A surface of loops, short strands and helices poses a mixed chemical problem: a binder has to cover exposed aromatic and aliphatic side chains while accommodating the glutamates and lysines scattered among them. That was the task for an 84-residue helical minibinder against a Thoeris anti-defense 2-like domain-containing protein. All structures and binding effects described here were computed, and none was measured experimentally.

Target sequence: MKKYIGTKQIEAEPMTLGEACSKGLVKSEIEENESYKLGYHTRTEYGYESWSPKKLFEESYREVKEETPICFGDAIDVLKQGGAIRRKGWNGKGLMVFKQVPAHIESDVIPKMQSLPQSAKDLILKGKGFIDYTSQCLIYNENTGRADSWVPSISDVFAEDWEIVK

Starting binder, the initial running best: SELRREMKAFIKEQAAEMIRRYDELSESEAKRAFERVIEETMRRFKPERKREGITRKEFFDIFAEAMRELREEHREEEERRRRQ

Predicted structure:
Amino acid sequence: MKKYIGTKQIEAEPMTLGEACSKGLVKSEIEENESYKLGYHTRTEYGYESWSPKKLFEESYREVKEETPICFGDAIDVLKQGGAIRRKGWNGKGLMVFKQVPAHIESDVIPKMQSLPQSAKDLILKGKGFIDYTSQCLIYNENTGRADSWVPSISDVFAEDWEIVK
Amino acid sequence: SELRREMKAFIKEQAAEMIRRYDELSESEAKRAFERVIEETMRRFKPERKREGITRKEFFDIFAEAMRELREEHREEEERRRRQ
């Protein structure tokens, strides 16, 4: 059998097995001495409702907080989808990070570019004659319009105070 | 409704430690601990339950409410402790 990892959010609330049984969320035939077992009433995006034991559920899911700092992995997913991210610890300085879209620049465009010095244009045209911009990140200051290249530091990678911009 | 509040408060008092330790208990330990809470509560309120006609279903509904409230209170305590 192949291995899989769950990828979807669900809704849940604390509920005992006994309560779940009385609500029809599980089979009605449980032993009375199991009715106190702790767990969660769960609901999928499609409205399917069920019950899961506490330990099993908590090993598989964690609470998503609403005004929510997110970890770096979740922040990277936002960047992949074209969103913008920031750290709460940047203290509202107007900084945000974007992922640039890859672009191919043809040889007839390169002479017209204002972002490159003439020496770079000459070398590129002497060689391949095109530019393939790959995915890169920029950090942008909303207050000044300044953009710089961005790479995460190790502290950024392990930070848990990432936010989605807007 | 007065009786319901009193039974719930008693259940919460009796089960508080067990909720705090729930993840540390084996299945048999948890079962015995919860059974003891149920037995103690039924014994403590026997006259009142008979007078008011409290069904077994109603008792376990009150028990479920108590468990839900304890779990929420415990979660809130854990969060406060982490912020200190």
């Amino acid at each position: 059998m192949k291995k899989y990892i769950g990828t979807k959010q669900i809704e849940a609330e604390p509920m005992t097995l006994g309560e779940a049984c009385s609500k029809g969320l599980v089979k009605s035939e449980i032993e009375e001495n199991e009715s106190y077992k702790l767990g969660y009433h769960t609901r999928t995006e499609y409205g399917y409702e069920s019950w899961s034991p506490k330990k099993l559920f908590e090993e598989s899911y964690r609470e998503v907080k609403e005004e929510t700092p997110i970890c770096f992995g979740d922040a990277i997913d936002v960047l992949k989808q074209g969103g913008a991210i920031r750290r709460k610890g940047w203290n509202g300085k107007g900084l945000m990070v974007f992922k640039q879209v890859p672009a191919h620049i043809e040889s007839d465009v390169i002479p017209k570019m204002q972002s490159l010095p003439q020496s770079a244009k000459d070398l590129i045209l002497k060689g391949k004659g095109f530019i393939d911009y790959t995915s890169q990140c920029l950090i942008y200051n909303e207050n000044t319009g300044r953009a710089d290249s961005w790479v995460p530091s190790i502290s950024d990678v392990f930070a848990e105070d990432w936010e989605i911009v807007k | 409704s007065e009786l319901r509040r009193e039974m719930k408060a008693f259940i919460k008092e009796q089960a508080a430690e067990m909720i705090r330790r729930y993840d540390e208990l084996s299945e048999s330990e948890a079962k015995r601990a919860f059974e003891r809470v149920i037995e103690e509560t039924m014994r403590r309120f026997k006259p009142e339950r008979k007078r008011e006609g409290i069904t077994r279903k109603e008792f376990f509904d009150i028990f479920a409410e108590a468990m839900r409230e304890l779990r929420e209170e415990h979660r809130e305590e854990e969060e406060r402790r982490r912020r200190q």

## Variant 1: Y22W

Binder Tyr22, in helix 1, lay against target Leu38 and Lys54 and hydrogen-bonded to the Leu38 backbone. With Y22W, the predicted interaction was undermined. The variant could not be placed reliably, perhaps because the larger indole cannot reproduce the geometry of the phenol's hydrogen bond.

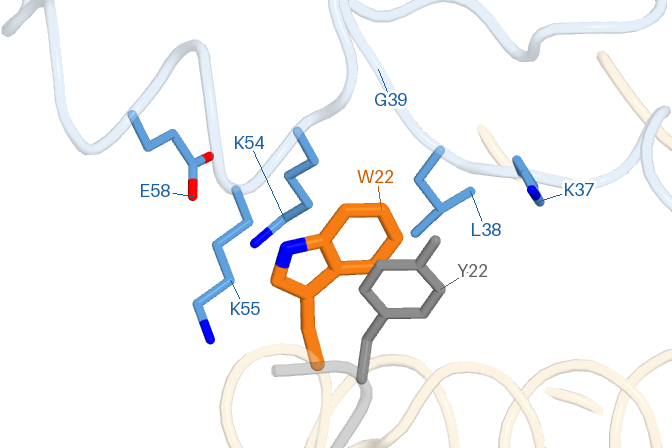
Y22W overlaid on the earlier pose, with the old side chain gray, the new one orange and target residues, including Leu38 and Lys54, blue. Dashes in these pictures mark polar contacts in a single prediction; only those that persist from model to model count as bonds in the text.

## Variant 2: Y22K

Y22K exchanged the same ring beside target Leu38 and Lys54 for a flexible, cationic chain. This sequence was predicted to bind more loosely. Again no dependable pose emerged; lysine lacks the flat packing surface and may also be repelled by Lys54.

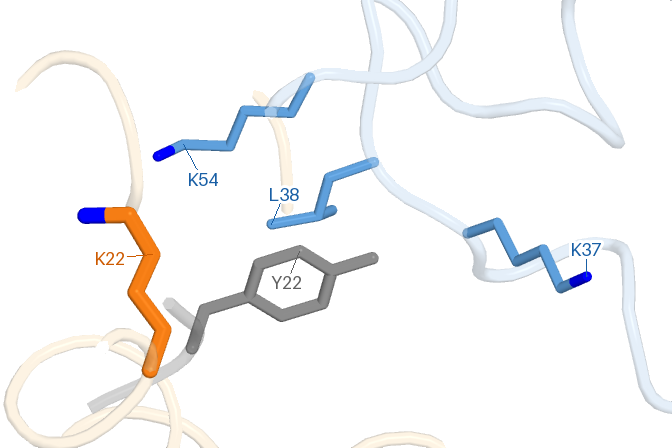
Y22K overlaid on the earlier pose, near target Lys37, Leu38 and Lys54.

## Variant 3: K31V

In helix 2, binder Lys31 rested against target Asn33 and Tyr36. The K31V variant's computed affinity sank below the running best. Its placement was uncertain, but a short, β-branched residue plausibly has too little reach for this loop and suits a helix less well.

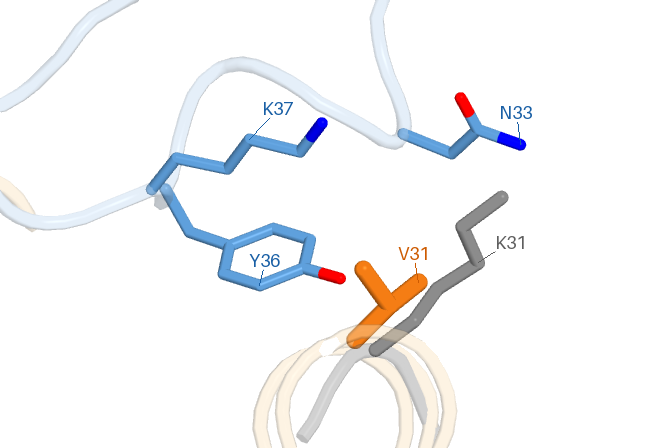
K31V overlaid on the earlier pose, near target Asn33, Tyr36 and Lys37.

## Variant 4: I19E

I19E put a carboxylate in helix 1 where binder Ile19 had touched target Leu38. The mutation weakened the modelled interaction and left the pose unresolved. A leucine offers nothing to compensate a charge for losing its water, which was the likely difficulty.

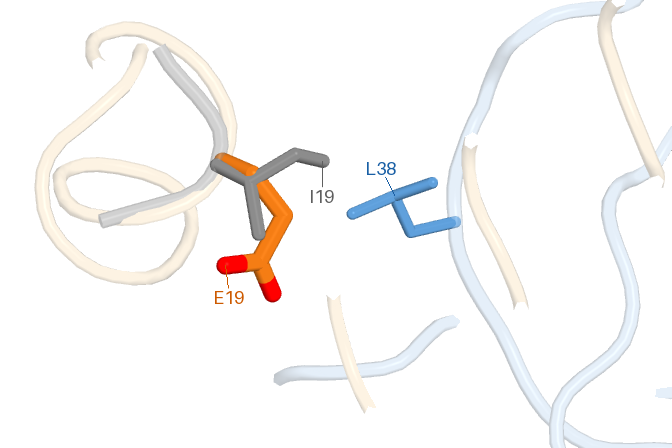
I19E overlaid on the earlier pose, beside target Leu38.

## Variant 5: R71L

Binder Arg71, in helix 3, contacted target Pro14 and Leu38 and hydrogen-bonded to the Gly39 backbone. The sequence containing R71L was predicted to bind about as tightly as before, and the starting design remained the running best. Leu71 met target Pro14, Tyr40 and Lys54; binder Arg68 also reached Pro14, while binder Phe60 left target Glu32. Nonpolar packing apparently made up for the lost hydrogen bond.

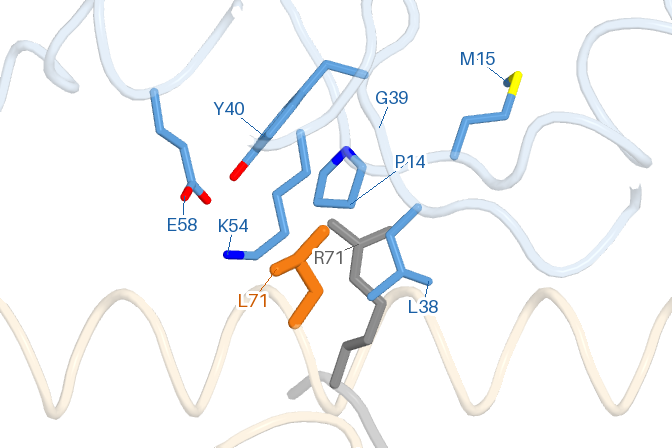
R71L among target Pro14, Leu38, Gly39, Tyr40 and Lys54.

## Variant 6: K31L

K31L placed leucine where binder Lys31 had met target Asn33 and Tyr36. Predicted affinity fell below the running best, and the model settled on no clear pose. Because leucine is comfortable in a helix, helix propensity alone could not explain both this result and valine's. Lysine's length or charged tip probably suited the polar loop.

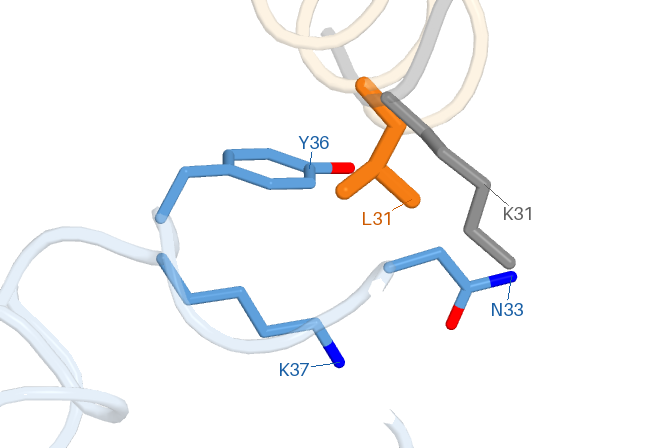
K31L overlaid on the earlier pose, near target Asn33, Tyr36 and Lys37.

## Variant 7: F34S

Binder Phe34, in helix 2, leaned on target Tyr36. With F34S, the predicted interaction was greatly reinforced, and this variant became the running best. Ser34 still touched Tyr36, and binder Met18 now did too. Binder Asp61 gained a hydrogen bond to target Ser22, and binder Ala64 traded contact with target Glu19 for a backbone hydrogen bond to target Thr16. Changes this widespread suggest that the phenyl ring had kept the binder from seating fully.

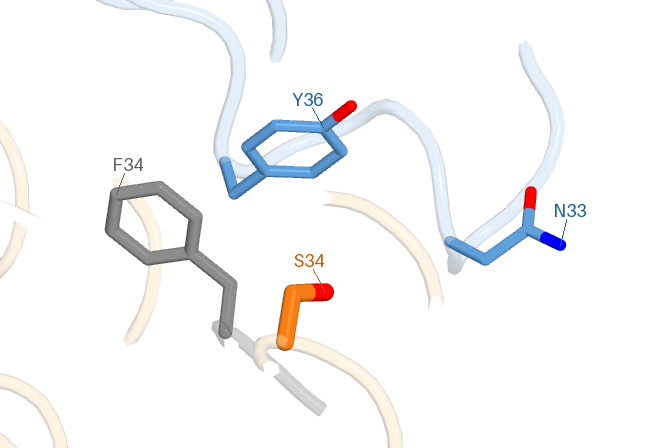
F34S beside target Asn33 and Tyr36.

## Variant 8: A30L

On the F34S background, A30L enlarged binder Ala30, another helix 2 neighbour of target Tyr36. The sequence was modelled as binding more loosely. Leu30 kept that contact, but the pose shifted: binder Ile38 reached target Asn33, and binder Arg71 reached target Met15 and Thr16. Meanwhile binder Glu35 and Asp61 lost their hydrogen bonds to target Asn33 and Ser22, respectively. The added bulk seemed to lever the binder out of position.

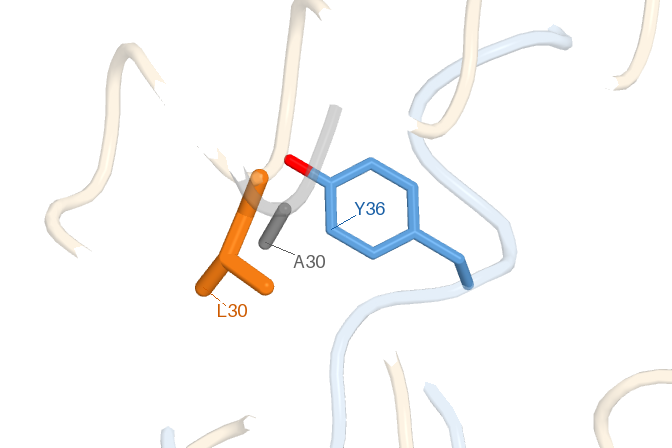
A30L beside target Tyr36.

## Variant 9: A64N

Binder Ala64, in helix 3, sat against target Gly18 and made a backbone hydrogen bond to Thr16. The A64N variant's predicted affinity dropped far below the running best, with no trustworthy pose. Alanine against glycine implies a close approach, which probably left no room for an amide.

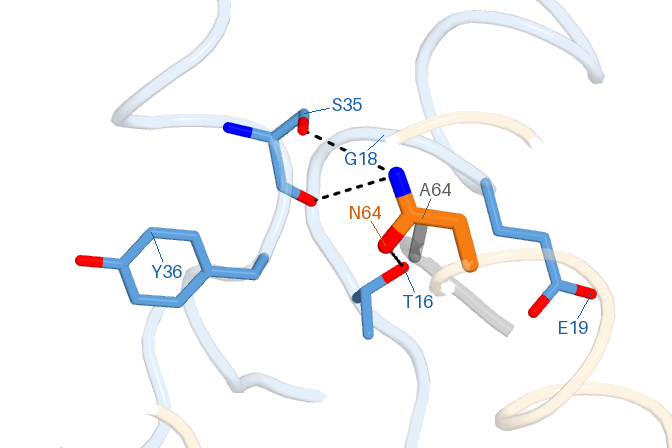
A64N near target Thr16, Gly18 and Glu19.

## Variant 10: F63A

F63A removed the ring with which binder Phe63, in helix 3, contacted target Tyr36. The computed interaction was severely undermined, and the binder's position became uncertain. Phe63 may form a wall of the pocket around Tyr36, and could also help hold the binder's helices together.

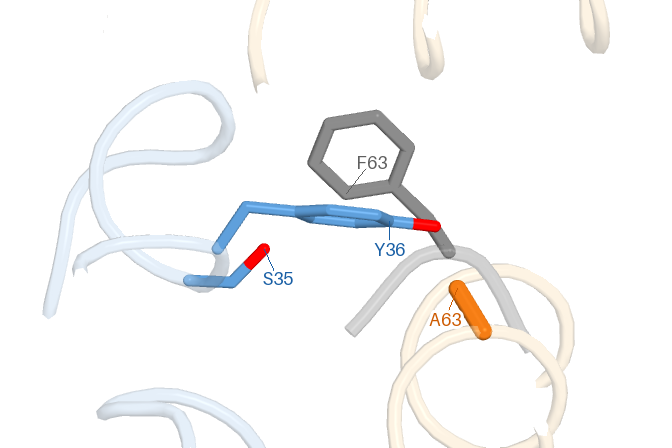
F63A near target Ser35 and Tyr36.

## Variant 11: M18V

Binder Met18 reached target Tyr36 from helix 1. The sequence containing M18V was predicted to bind much more loosely. No well-defined complex resulted; valine was presumably too short and rigid to follow methionine's path to the ring.

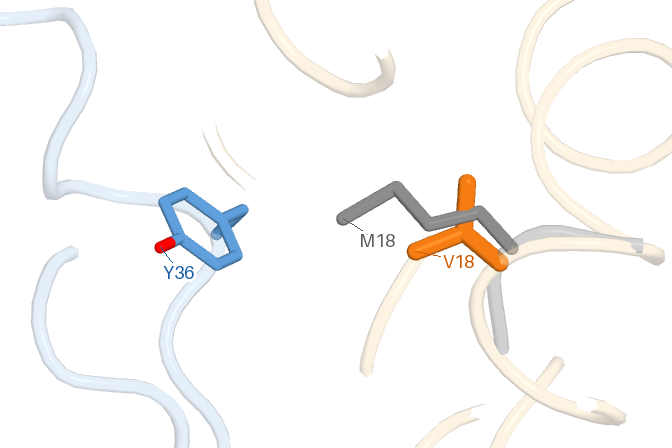
M18V overlaid on the earlier pose, beside target Tyr36.

## Variant 12: D61S

Binder Asp61, in helix 3, hydrogen-bonded to target Ser22. The D61S variant's expected affinity sank below the running best. Ser61 found no lasting partner, and binder Ala64 lost its bond to target Thr16 while binder Arg68 left target Met15. The carboxylate likely helped fasten this stretch of helix.

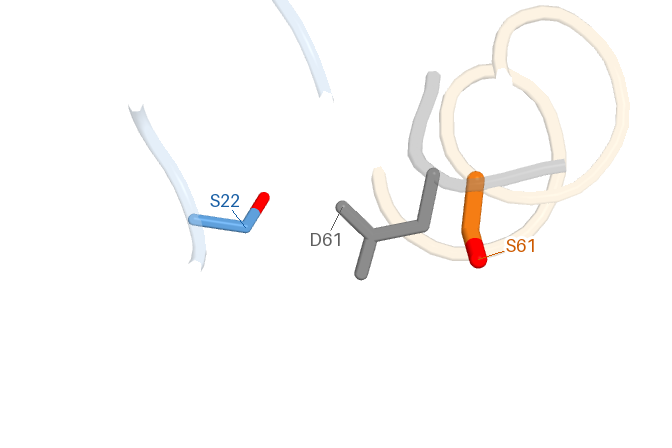
D61S near target Ser22.

## Variant 13: Y22V

In the running best, binder Tyr22 touched target Tyr36 as well as Leu38 and Lys54, and still bonded to the Leu38 backbone. Y22V sharply weakened the predicted interaction and gave no reliable pose. Together with tryptophan and lysine, valine suggested that this position needs tyrosine's combination of ring and hydroxyl.

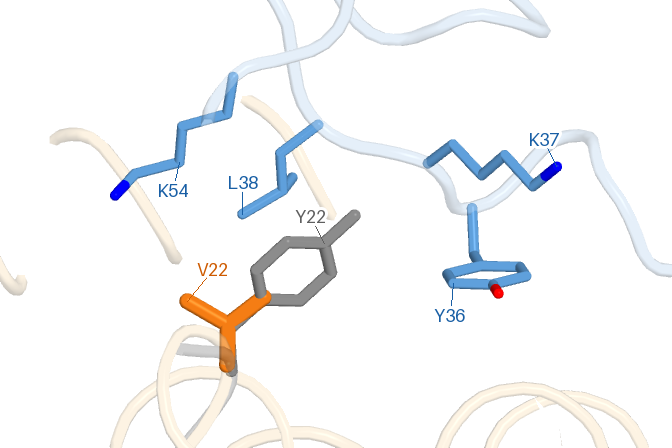
Y22V overlaid on the earlier pose, near target Tyr36, Leu38 and Lys54.

## Variant 14: K12R

K12R conserved the charge of binder Lys12, a helix 1 residue with no persistent target contact. The sequence was computed to bind far more loosely. Arg12 did not engage the target either, yet binder Ala64 lost its bond to target Thr16, and binder Arg68 withdrew from target Pro14 and Met15. The contacts do not explain how the mutation produced these effects.

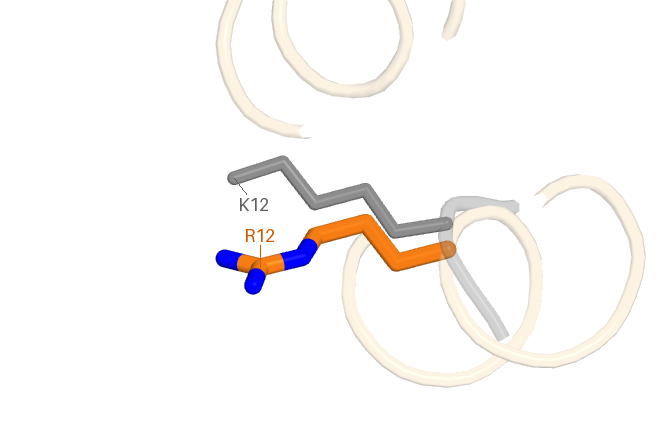
K12R, with no target residue near enough to draw.

## Variant 15: R71K

Binder Arg71 now lay against target Pro14, Leu38, Tyr40 and the like-charged Lys54, hydrogen-bonded to Tyr40 and the Gly39 backbone, and formed a salt bridge with Glu58. The R71K variant's modelled affinity fell far below the running best, and its pose was ill-defined. Since leucine had been tolerated in the starting design, positive charge was probably not the key. Lysine may offer neither arginine's broad, hydrogen-bonding head nor leucine's nonpolar bulk.

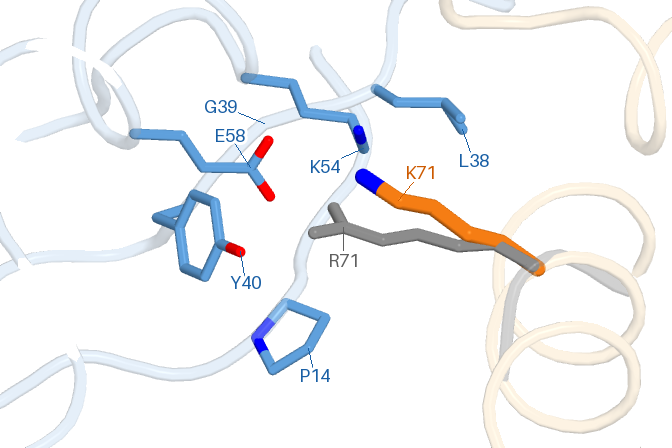
R71K overlaid on the earlier pose, among target Pro14, Gly39, Tyr40, Lys54 and Glu58.

## Variant 16: R71W

R71W put an indole in place of the same arginine, with its polar links to target Gly39, Tyr40 and Glu58. The predicted interaction was reinforced, and the mutation joined F34S in the running best. Trp71 contacted target Pro14, Leu38, Gly39, Tyr40 and Lys54 without the hydrogen bonds or salt bridge. A broad, neutral ring seemed to cover this patch well while relieving repulsion from Lys54.

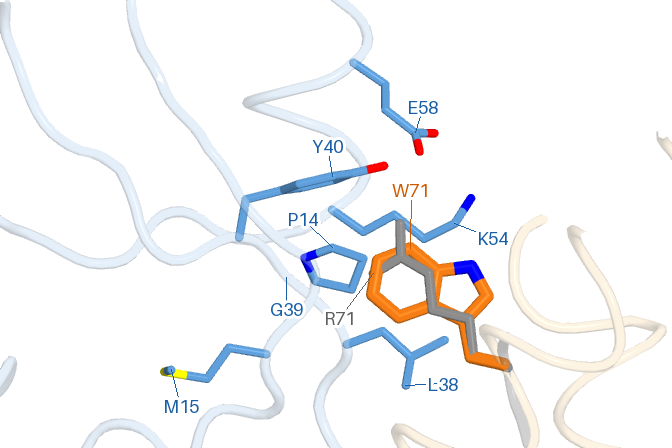
R71W among target Pro14, Leu38, Gly39, Tyr40 and Lys54.

## Variant 17: A30W

With both retained mutations in place, A30W swapped the methyl of binder Ala30, against target Tyr36, for an indole. This sequence was predicted to bind much more loosely. Trp30 touched target Tyr36 and Leu38, but binder Met18, Tyr22 and Lys31 all lost Tyr36. Elsewhere, binder Ala64 gained packing against target Thr16, and binder Arg82 approached the like charge of target Lys65. As with leucine, a larger residue here appeared to displace more useful contacts.

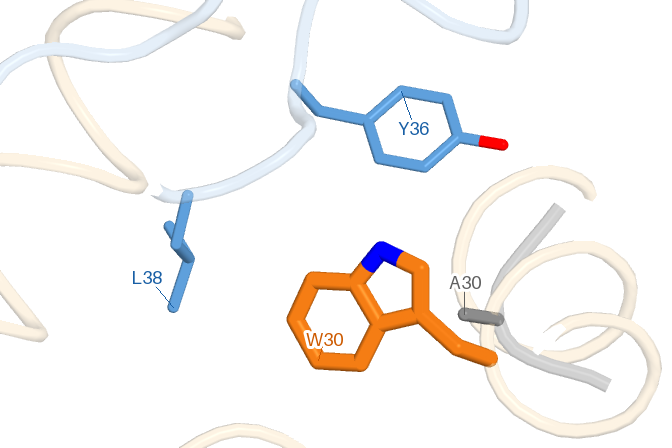
A30W beside target Tyr36 and Leu38.

## Variant 18: S34D

S34D introduced a negative charge where binder Ser34 touched target Tyr36. The variant's computed affinity dropped far below the running best. Asp34 stayed against Tyr36, but binder Lys31 and Phe63 parted from it. A strongly hydrated carboxylate, larger than serine's hydroxyl, probably disturbed the packing around the ring.

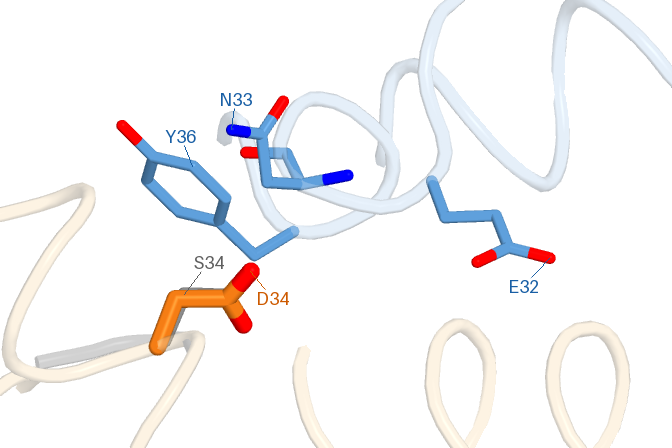
S34D near target Glu32, Asn33 and Tyr36.

## What the target wants from a binder

The best design overall carried F34S and R71W, and was predicted to bind far better than the start, with a confidently modelled interface.

Final sequence: SELRREMKAFIKEQAAEMIRRYDELSESEAKRASERVIEETMRRFKPERKREGITRKEFFDIFAEAMRELWEEHREEEERRRRQ

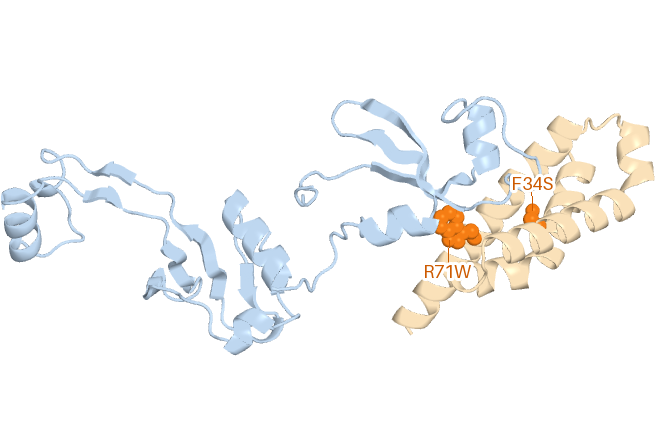
The whole final complex, with the target pale blue, the binder pale orange and the side chains changed by F34S and R71W as orange spheres.

Above all, the predictions favored a pocket for target Tyr36 built from all three helices. Binder Met18, Tyr22, Lys31, Phe63 and Met67 supplied long or aromatic walls, while Ala30 and Ser34 apparently left room for the ring. Bulk at 30 or 34, negative charge at 34, and shorter side chains at 18, 22, 31 or 63 were all disfavored.

Around target Leu38 and Pro14, the models preferred nonpolar isoleucine to glutamate at binder position 19, a hydrogen-bonding tyrosine at 22, and a broad aromatic side chain at 71, where lysine fared badly. They also favored a small residue at binder position 64, facing target Gly18, and aspartate at 61 to reach target Ser22. Salt bridges from binder Asp23, Glu27, Arg56 and Arg68 to target Lys54, Lys37, Glu32 and Glu19, respectively, accompanied this packing, although no variant tested them. Even away from the interface, the predictions favored keeping binder Lys12 over the seemingly conservative arginine.